# Tuning a minibinder against a C_GCAxxG_C_C family protein

The target is a C_GCAxxG_C_C family protein from Geovibrionaceae.

Target sequence: MPEPLAVKVSIEAVRLFKSGYHCSEAVLLAFEKYTDNEYSDAMKRGMSAFVEGIGGSGCICGALAGGTFVLSTMGGRLSPDESTEKLQDIVKQLHDEFRHEFRSACCRVITKNSSKVFGLGKYKNCTKTVDFVAMRIVDIAIENDWIQEKTPAVK

Starting binder: SIDEVLYDIDRTKTHIFLDLILKYEGKAPEALVRLFYHLAYMYFRLKMAAYRRIERKKARRAAGLGPN

The two are predicted to dock like this:
Amino acid sequence: MPEPLAVKVSIEAVRLFKSGYHCSEAVLLAFEKYTDNEYSDAMKRGMSAFVEGIGGSGCICGALAGGTFVLSTMGGRLSPDESTEKLQDIVKQLHDEFRHEFRSACCRVITKNSSKVFGLGKYKNCTKTVDFVAMRIVDIAIENDWIQEKTPAVK
Amino acid sequence: SIDEVLYDIDRTKTHIFLDLILKYEGKAPEALVRLFYHLAYMYFRLKMAAYRRIERKKARRAAGLGPN
Repeated sequence: MPEPLAVKVSIEAVRLFKSGYHCSEAVLLAFEKYTDNEYSDAMKRGMSAFVEGIGGSGCICGALAGGTFVLSTMGGRLSPDESTEKLQDIVKQLHDEFRHEFRSACCRVITKNSSKVFGLGKYKNCTKTVDFVAMRIVDIAIENDWIQEKTPAVK
Repeated sequence: SIDEVLYDIDRTKTHIFLDLILKYEGKAPEALVRLFYHLAYMYFRLKMAAYRRIERKKARRAAGLGPN
């Protein structure tokens, strides 16, 4: 049975996060691995700033920032002559869904409870944000015809 | 309604399949852990559909009646 693309990306994003990548990095790299998108070194470096929010400030959640960036690479514009209304609606939807799921867009609030045995293997809510965003951006990208569902086998 | 039940679930408190993944990864067979990922995705899809239906209803009410 073919594995859904969203599941492939979520497994990889969680694996990358658990191996030491930041939330934003994990989302971007997992999406790149399973799609035809390629991200430059500059784009990848850009994701490293979202460590427990912007530079550790506690907001914005890095998974949400990474997901927003990934969607923007497909739906964004290069000129003011083009509209961003569709992209703006889509990333607002992702943001509002994220806030509904986690009660905040801020890492500080999301991770506030139990968590933080100094980041040493307790990743309950951070991992949940990575998993959610990884699945959701794949579904959004497919809905907008930016990527296609891949089959697992090329015979 | 089922939509309202799914809409109200707080994922910071309820940890259905992802908590099972986090608890059993490395301890249970890989096939079982991957099954938990598939179940998490199915649950995610159901929850997002319910969320979108309810948000659409709210938007229609606000546009037609106003909040007061």

Every structure and binding outcome here is a computational prediction, with nothing measured in the lab.

## Along the binder's two helices

Does A63R make the binder stick better to the target? No, predicted binding stays roughly where it was. Near the binder's C-terminus, neither alanine nor the much longer arginine makes steady contact with the target.

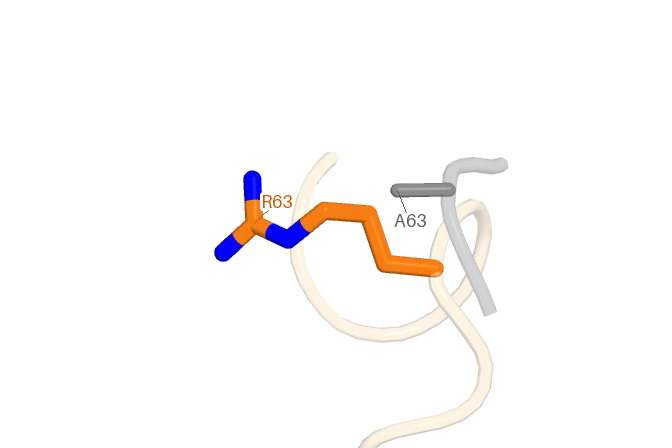
A63R, with no target residue close enough to draw; close-ups show old side chains in gray, new ones in orange and target residues in blue. Only one of the repeated predictions is pictured each time, with dashes for its possible hydrogen bonds; the discussion ignores those that don't recur across predictions.

Would you agree that Y41P+F44W+R52K improves on the starting design? The prediction is far worse, with no reliable bound pose. Binder Tyr41 had rested against target Pro4, Ala6, Val7 and Met135 and hydrogen-bonded to Asp139, while binder Phe44 covered target Phe132, Met135 and Arg136. Helix-breaking proline is the likeliest culprit, though the three mutations cannot be separated.

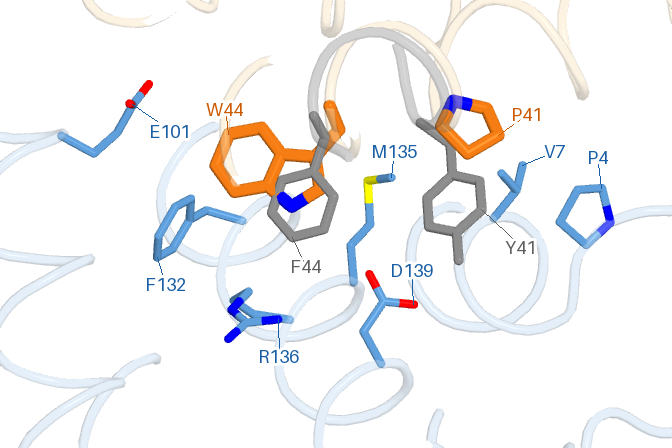
Y41P and F44W beside target Pro4, Val7, Phe132, Met135, Arg136 and Asp139.

Does Y7E reduce affinity? No, computed affinity is about unchanged. Glutamate gives up the tyrosine's contact with target His100, but the pose shifts and binder Asp10 hydrogen-bonds to that histidine, which may compensate.

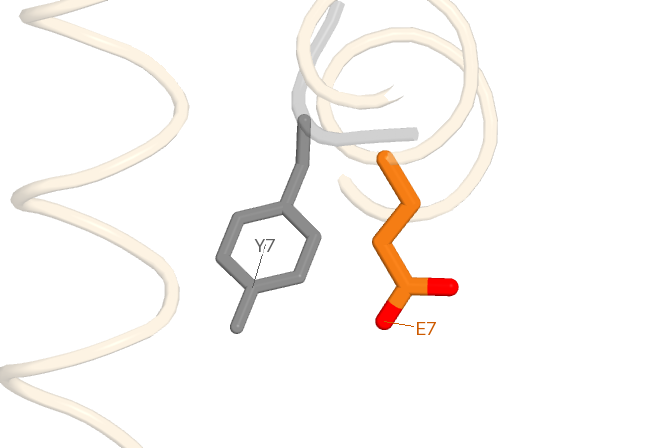
Y7E, with the old binder laid onto the new pose and no target residue within drawing range.

Should the Y37R mutant bind worse? No, it should bind about the same. In the second helix, arginine trades the tyrosine's packing on target Ile11 for contact with Val7 and a salt bridge to Glu3. It also approaches the target's positive Arg15, so gains and costs may cancel.

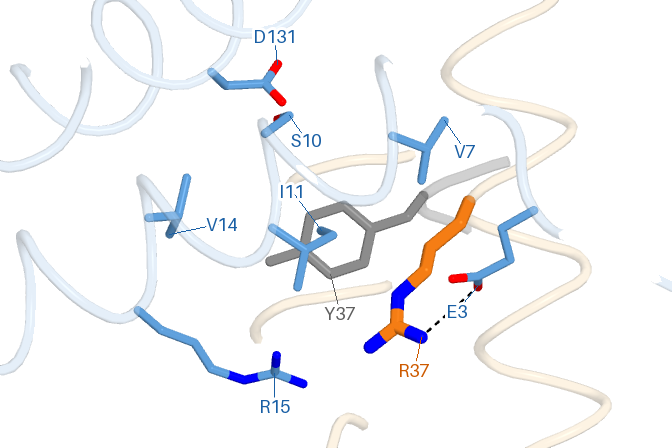
Y37R among target Glu3, Val7, Ile11 and Arg15.

Is R45K enhancing, neutral or detrimental? Neutral, by prediction. Lysine keeps the positive charge and the salt bridge to target Asp139. The starting design remains the current lead.

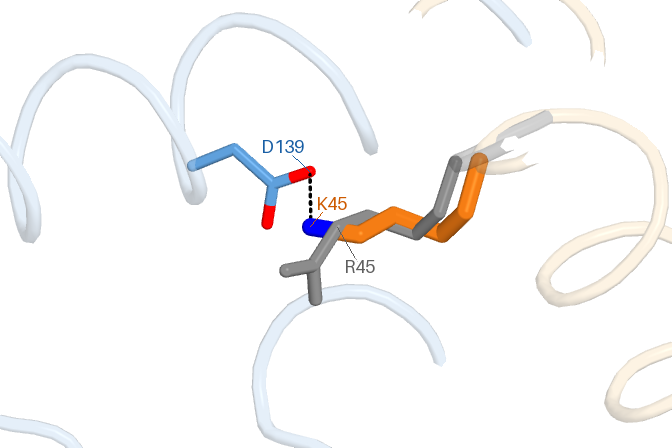
R45K beside target Asp139.

## The face of the second helix

Does H38Q tighten binding? Yes, predicted binding improves, and this mutant becomes the current lead. Glutamine keeps the histidine's contacts with target Glu3 and Val7 and adds Pro4, suggesting that a flexible polar side chain fits better here. Elsewhere, binder Asp19 gains a salt bridge to target Lys124.

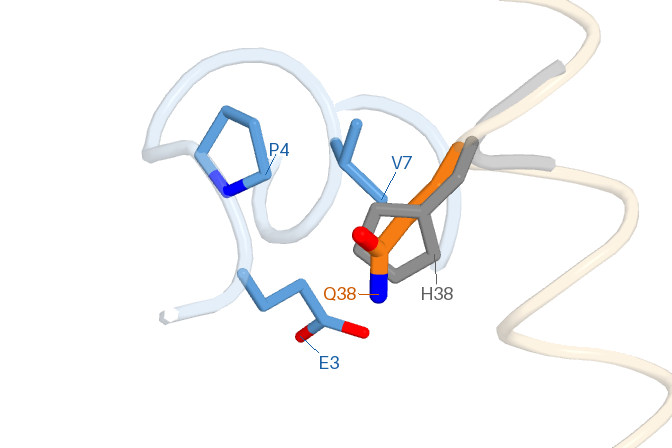
H38Q against target Glu3, Pro4 and Val7.

Is Y37R+F44Y+R52M a better binder than the current lead? No, it is predicted to bind worse. Binder Arg37 touches target Val7 and Ile11, and binder Tyr44 adds a hydrogen bond to target Asp139. Methionine at 52 exchanges a salt bridge with target Glu143 for packing on Gln93 and Glu97, and binder Glu30 loses its pairing with target Arg15. The lost bridges may matter, but no single mutation can be blamed.

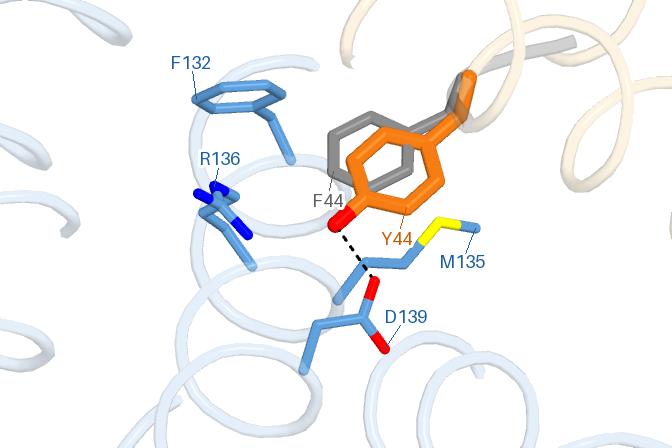
F44Y with target Phe132, Met135, Arg136 and Asp139.

## Around the turn and down the second helix

Does K23I weaken binding? No, modelled affinity stays level. Late in the first helix, the lysine lay against target Phe118, while isoleucine finds no lasting partner. That contact seems dispensable.

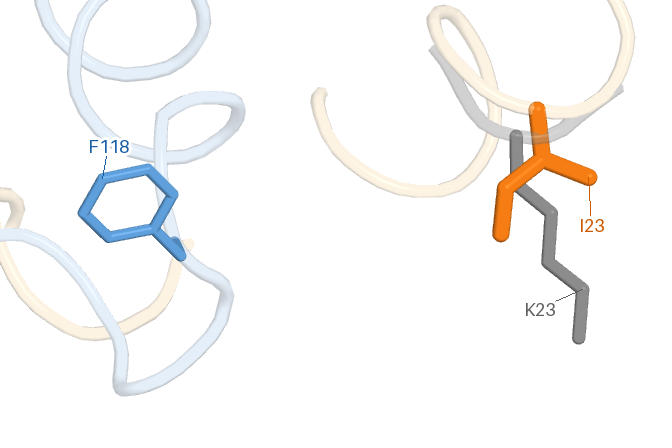
K23I near target Phe118.

Should we expect K23I+E30K+R52E to bind worse than the current lead? No, it should bind better, and all three mutations are carried forward. Binder positions 23 and 30 lose their contacts with target Phe118 and Arg15. Glutamate at 52 gives up the bridge to target Glu143 but removes a positive charge from beside Arg136.

The pose shifts, bringing binder Leu18, Ile21 and Leu22 onto target Ile11. This hydrophobic cluster could explain the gain. K23I alone changed little, which points to the charge reversals or the combination.

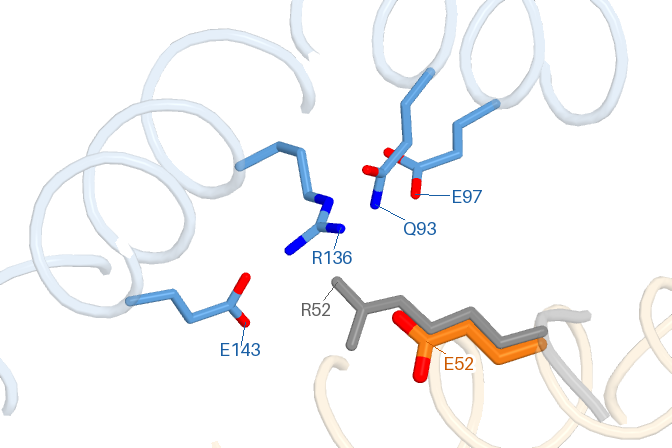
R52E among target Gln93, Glu97, Arg136 and Glu143.

How would you classify L39K: helpful, neutral or harmful? Strongly helpful in the prediction, making it the current lead. Neither side chain at this second-helix position steadily touches the target, so direct contacts do not explain the jump. The effect may be indirect: binder Glu4 and Arg11 gain hydrogen bonds to target His100 and the Glu101 backbone, respectively, and binder Met48 reaches target Arg136.

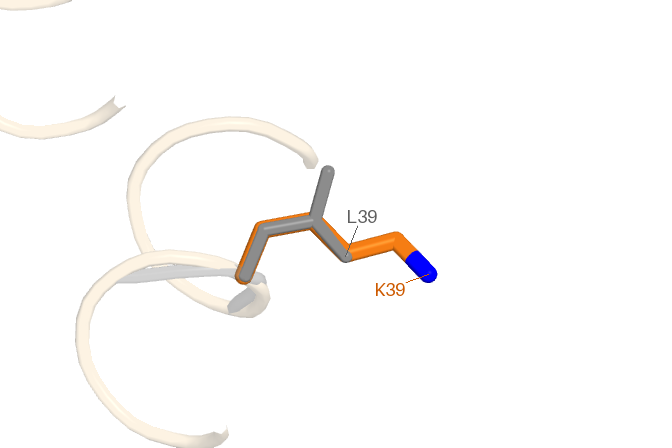
L39K, with no target residue near enough to show.

## The middle of the second helix

Does Y37F+F44S+I54V give a firmer grip? No, predicted binding is far worse. The pose moves, and binder Phe37 touches target Ile11 and Val14 where tyrosine had spanned Glu3, Val7, Lys8 and Ile11. Serine at 44 keeps only target Met135, and valine at 54 loses target His100. All three side chains shrink, so lost packing is a plausible shared cause.

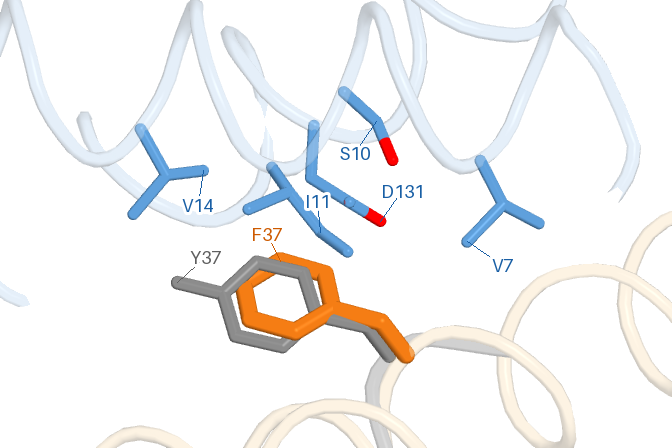
Y37F near target Val7, Ile11 and Val14, with the old binder laid onto the new pose.

Would you back R45Y to beat the current lead? It is predicted to do far worse, yielding no dependable pose. Binder Arg45 only grazed target Asp139, so lost contact explains little. Since lysine was tolerated earlier, the site may prefer a flexible, positive side chain to a rigid ring.

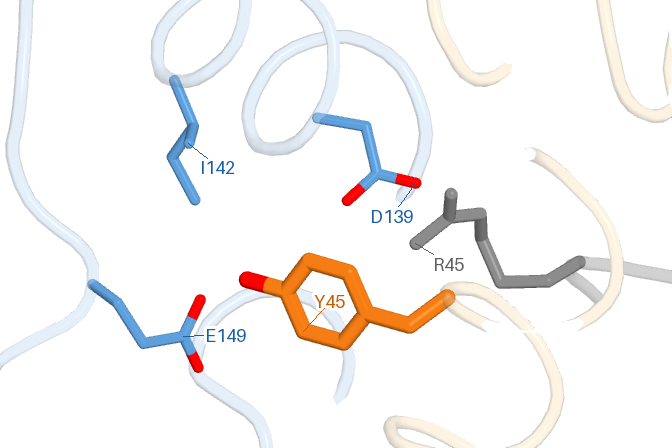
R45Y laid onto the earlier pose, near target Asp139, Ile142 and Glu149.

Does F44Y cost any affinity? No, computed affinity holds about steady. The added hydroxyl allows hydrogen bonds to target Arg136 and Asp139, but binder residues 44 and 48 both lose contact with target Phe132. Polar gains apparently offset hydrophobic losses.

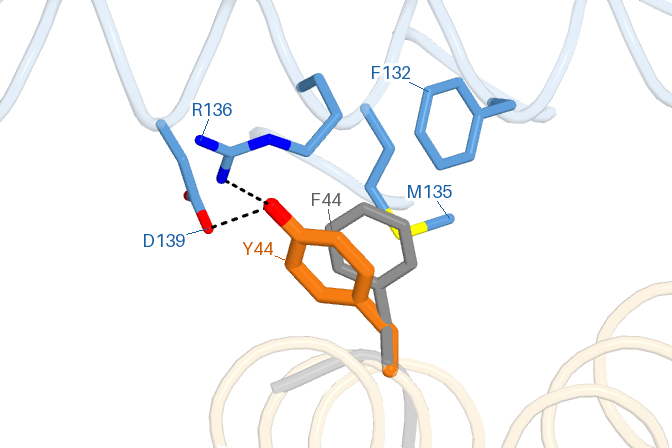
F44Y beside target Phe132, Met135, Arg136 and Asp139.

## The first helix and its partner

Should the K13L mutant fall behind the current lead? No, it is expected to bind about equally. Neither lysine nor leucine engages the target from this first-helix position, so the extra hydrophobicity seems to go unused.

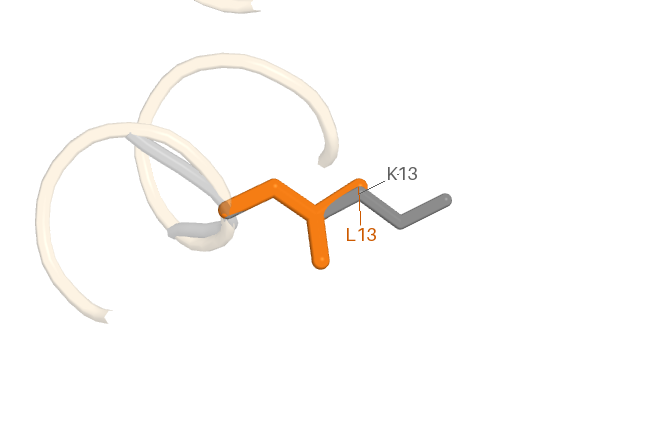
K13L, with no target residue close enough to appear.

Is I21L beneficial, neutral or damaging? Severely damaging by prediction, with no trustworthy pose remaining. Binder Ile21 belonged to the cluster on target Ile11. Leucine is the same size but branches farther from the backbone, so shape may be critical here, although the contacts alone cannot account for so large a drop.

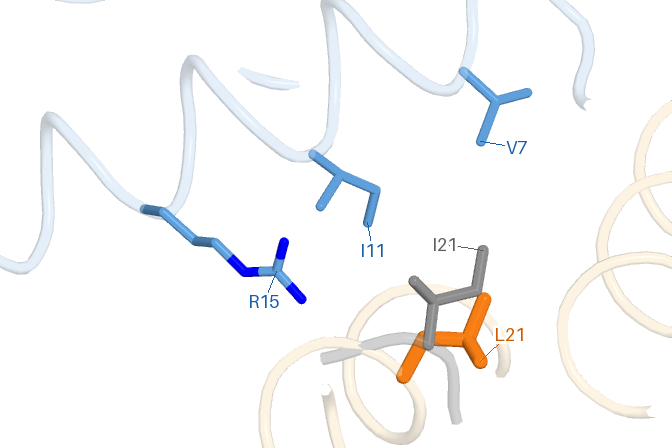
I21L laid onto the earlier pose, near target Val7, Ile11 and Arg15.

Does I54Y strengthen binding? No, the prediction hardly moves. Toward the far end of the second helix, tyrosine leans on target His100 as isoleucine did, and the larger ring finds no additional partner.

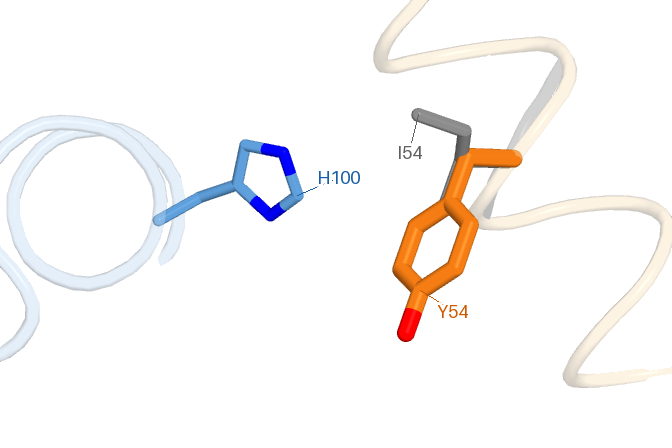
I54Y against target His100.

Would you agree that R11K+Y37L+E52D outdoes the current lead? The prediction says it is far worse, with no convincing bound arrangement. Binder Arg11 had hydrogen-bonded to the backbone of target Glu101, binder Tyr37 had covered four target residues, and binder Glu52 sat near the like-charged target Glu97. Losing arginine's reach or the aromatic ring could be responsible, but neither is tested alone.

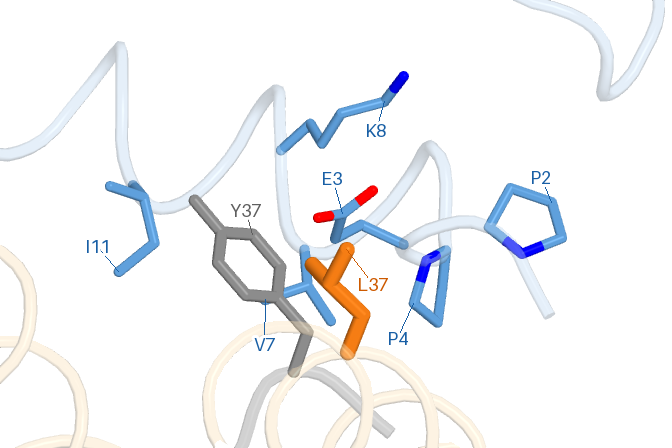
Y37L laid onto the earlier pose, near target Glu3, Val7, Lys8 and Ile11.

Does H15N lower affinity? No, modelled binding is much the same. Asparagine preserves the first helix's contact with target Lys128, which apparently does not require a ring.

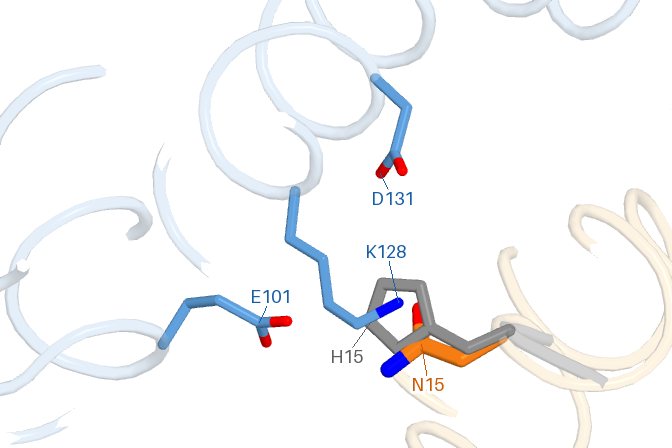
H15N near target Glu101, Lys128 and Asp131.

## The whole interface

The best design carries K23I+E30K+H38Q+L39K+R52E. It is predicted to bind far better than the starting design, with a confidently modelled interface.

Final binder: SIDEVLYDIDRTKTHIFLDLILIYEGKAPKALVRLFYQKAYMYFRLKMAAYERIERKKARRAAGLGPN

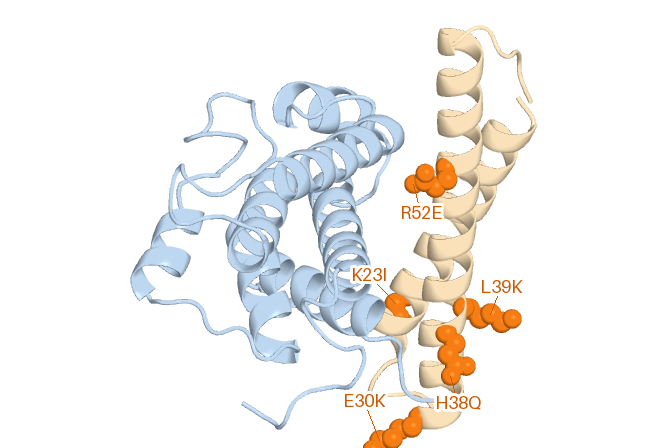
The final complex, with the target pale blue, the binder pale orange and side chains that differ from the start as orange spheres.

The predictions favor a hydrophobic core built on two target patches. Around target Val7 and Ile11, that means binder Leu18, Ile21, Leu22 and Tyr37, with isoleucine specifically at 21. Across target Phe132, Met135 and Arg136, it means an aromatic residue at binder position 44, supported by Met48. Binder Tyr41 links the patches and hydrogen-bonds to target Asp139.

At the margins, they favor glutamine at binder position 38 and a flexible positive residue at 45. In the best model, binder Arg11 and Lys47 engage target Glu101, while binder Tyr7, Tyr51 and Ile54 flank target His100. Lysine at binder position 39 is strongly favored despite making no steady contact, and Lys30 and Glu52 are supported only as a package with Ile23.

The predictions argue against leucine at binder position 21, tyrosine at 45, and combinations that put proline in the second helix or shrink its aromatic side chains.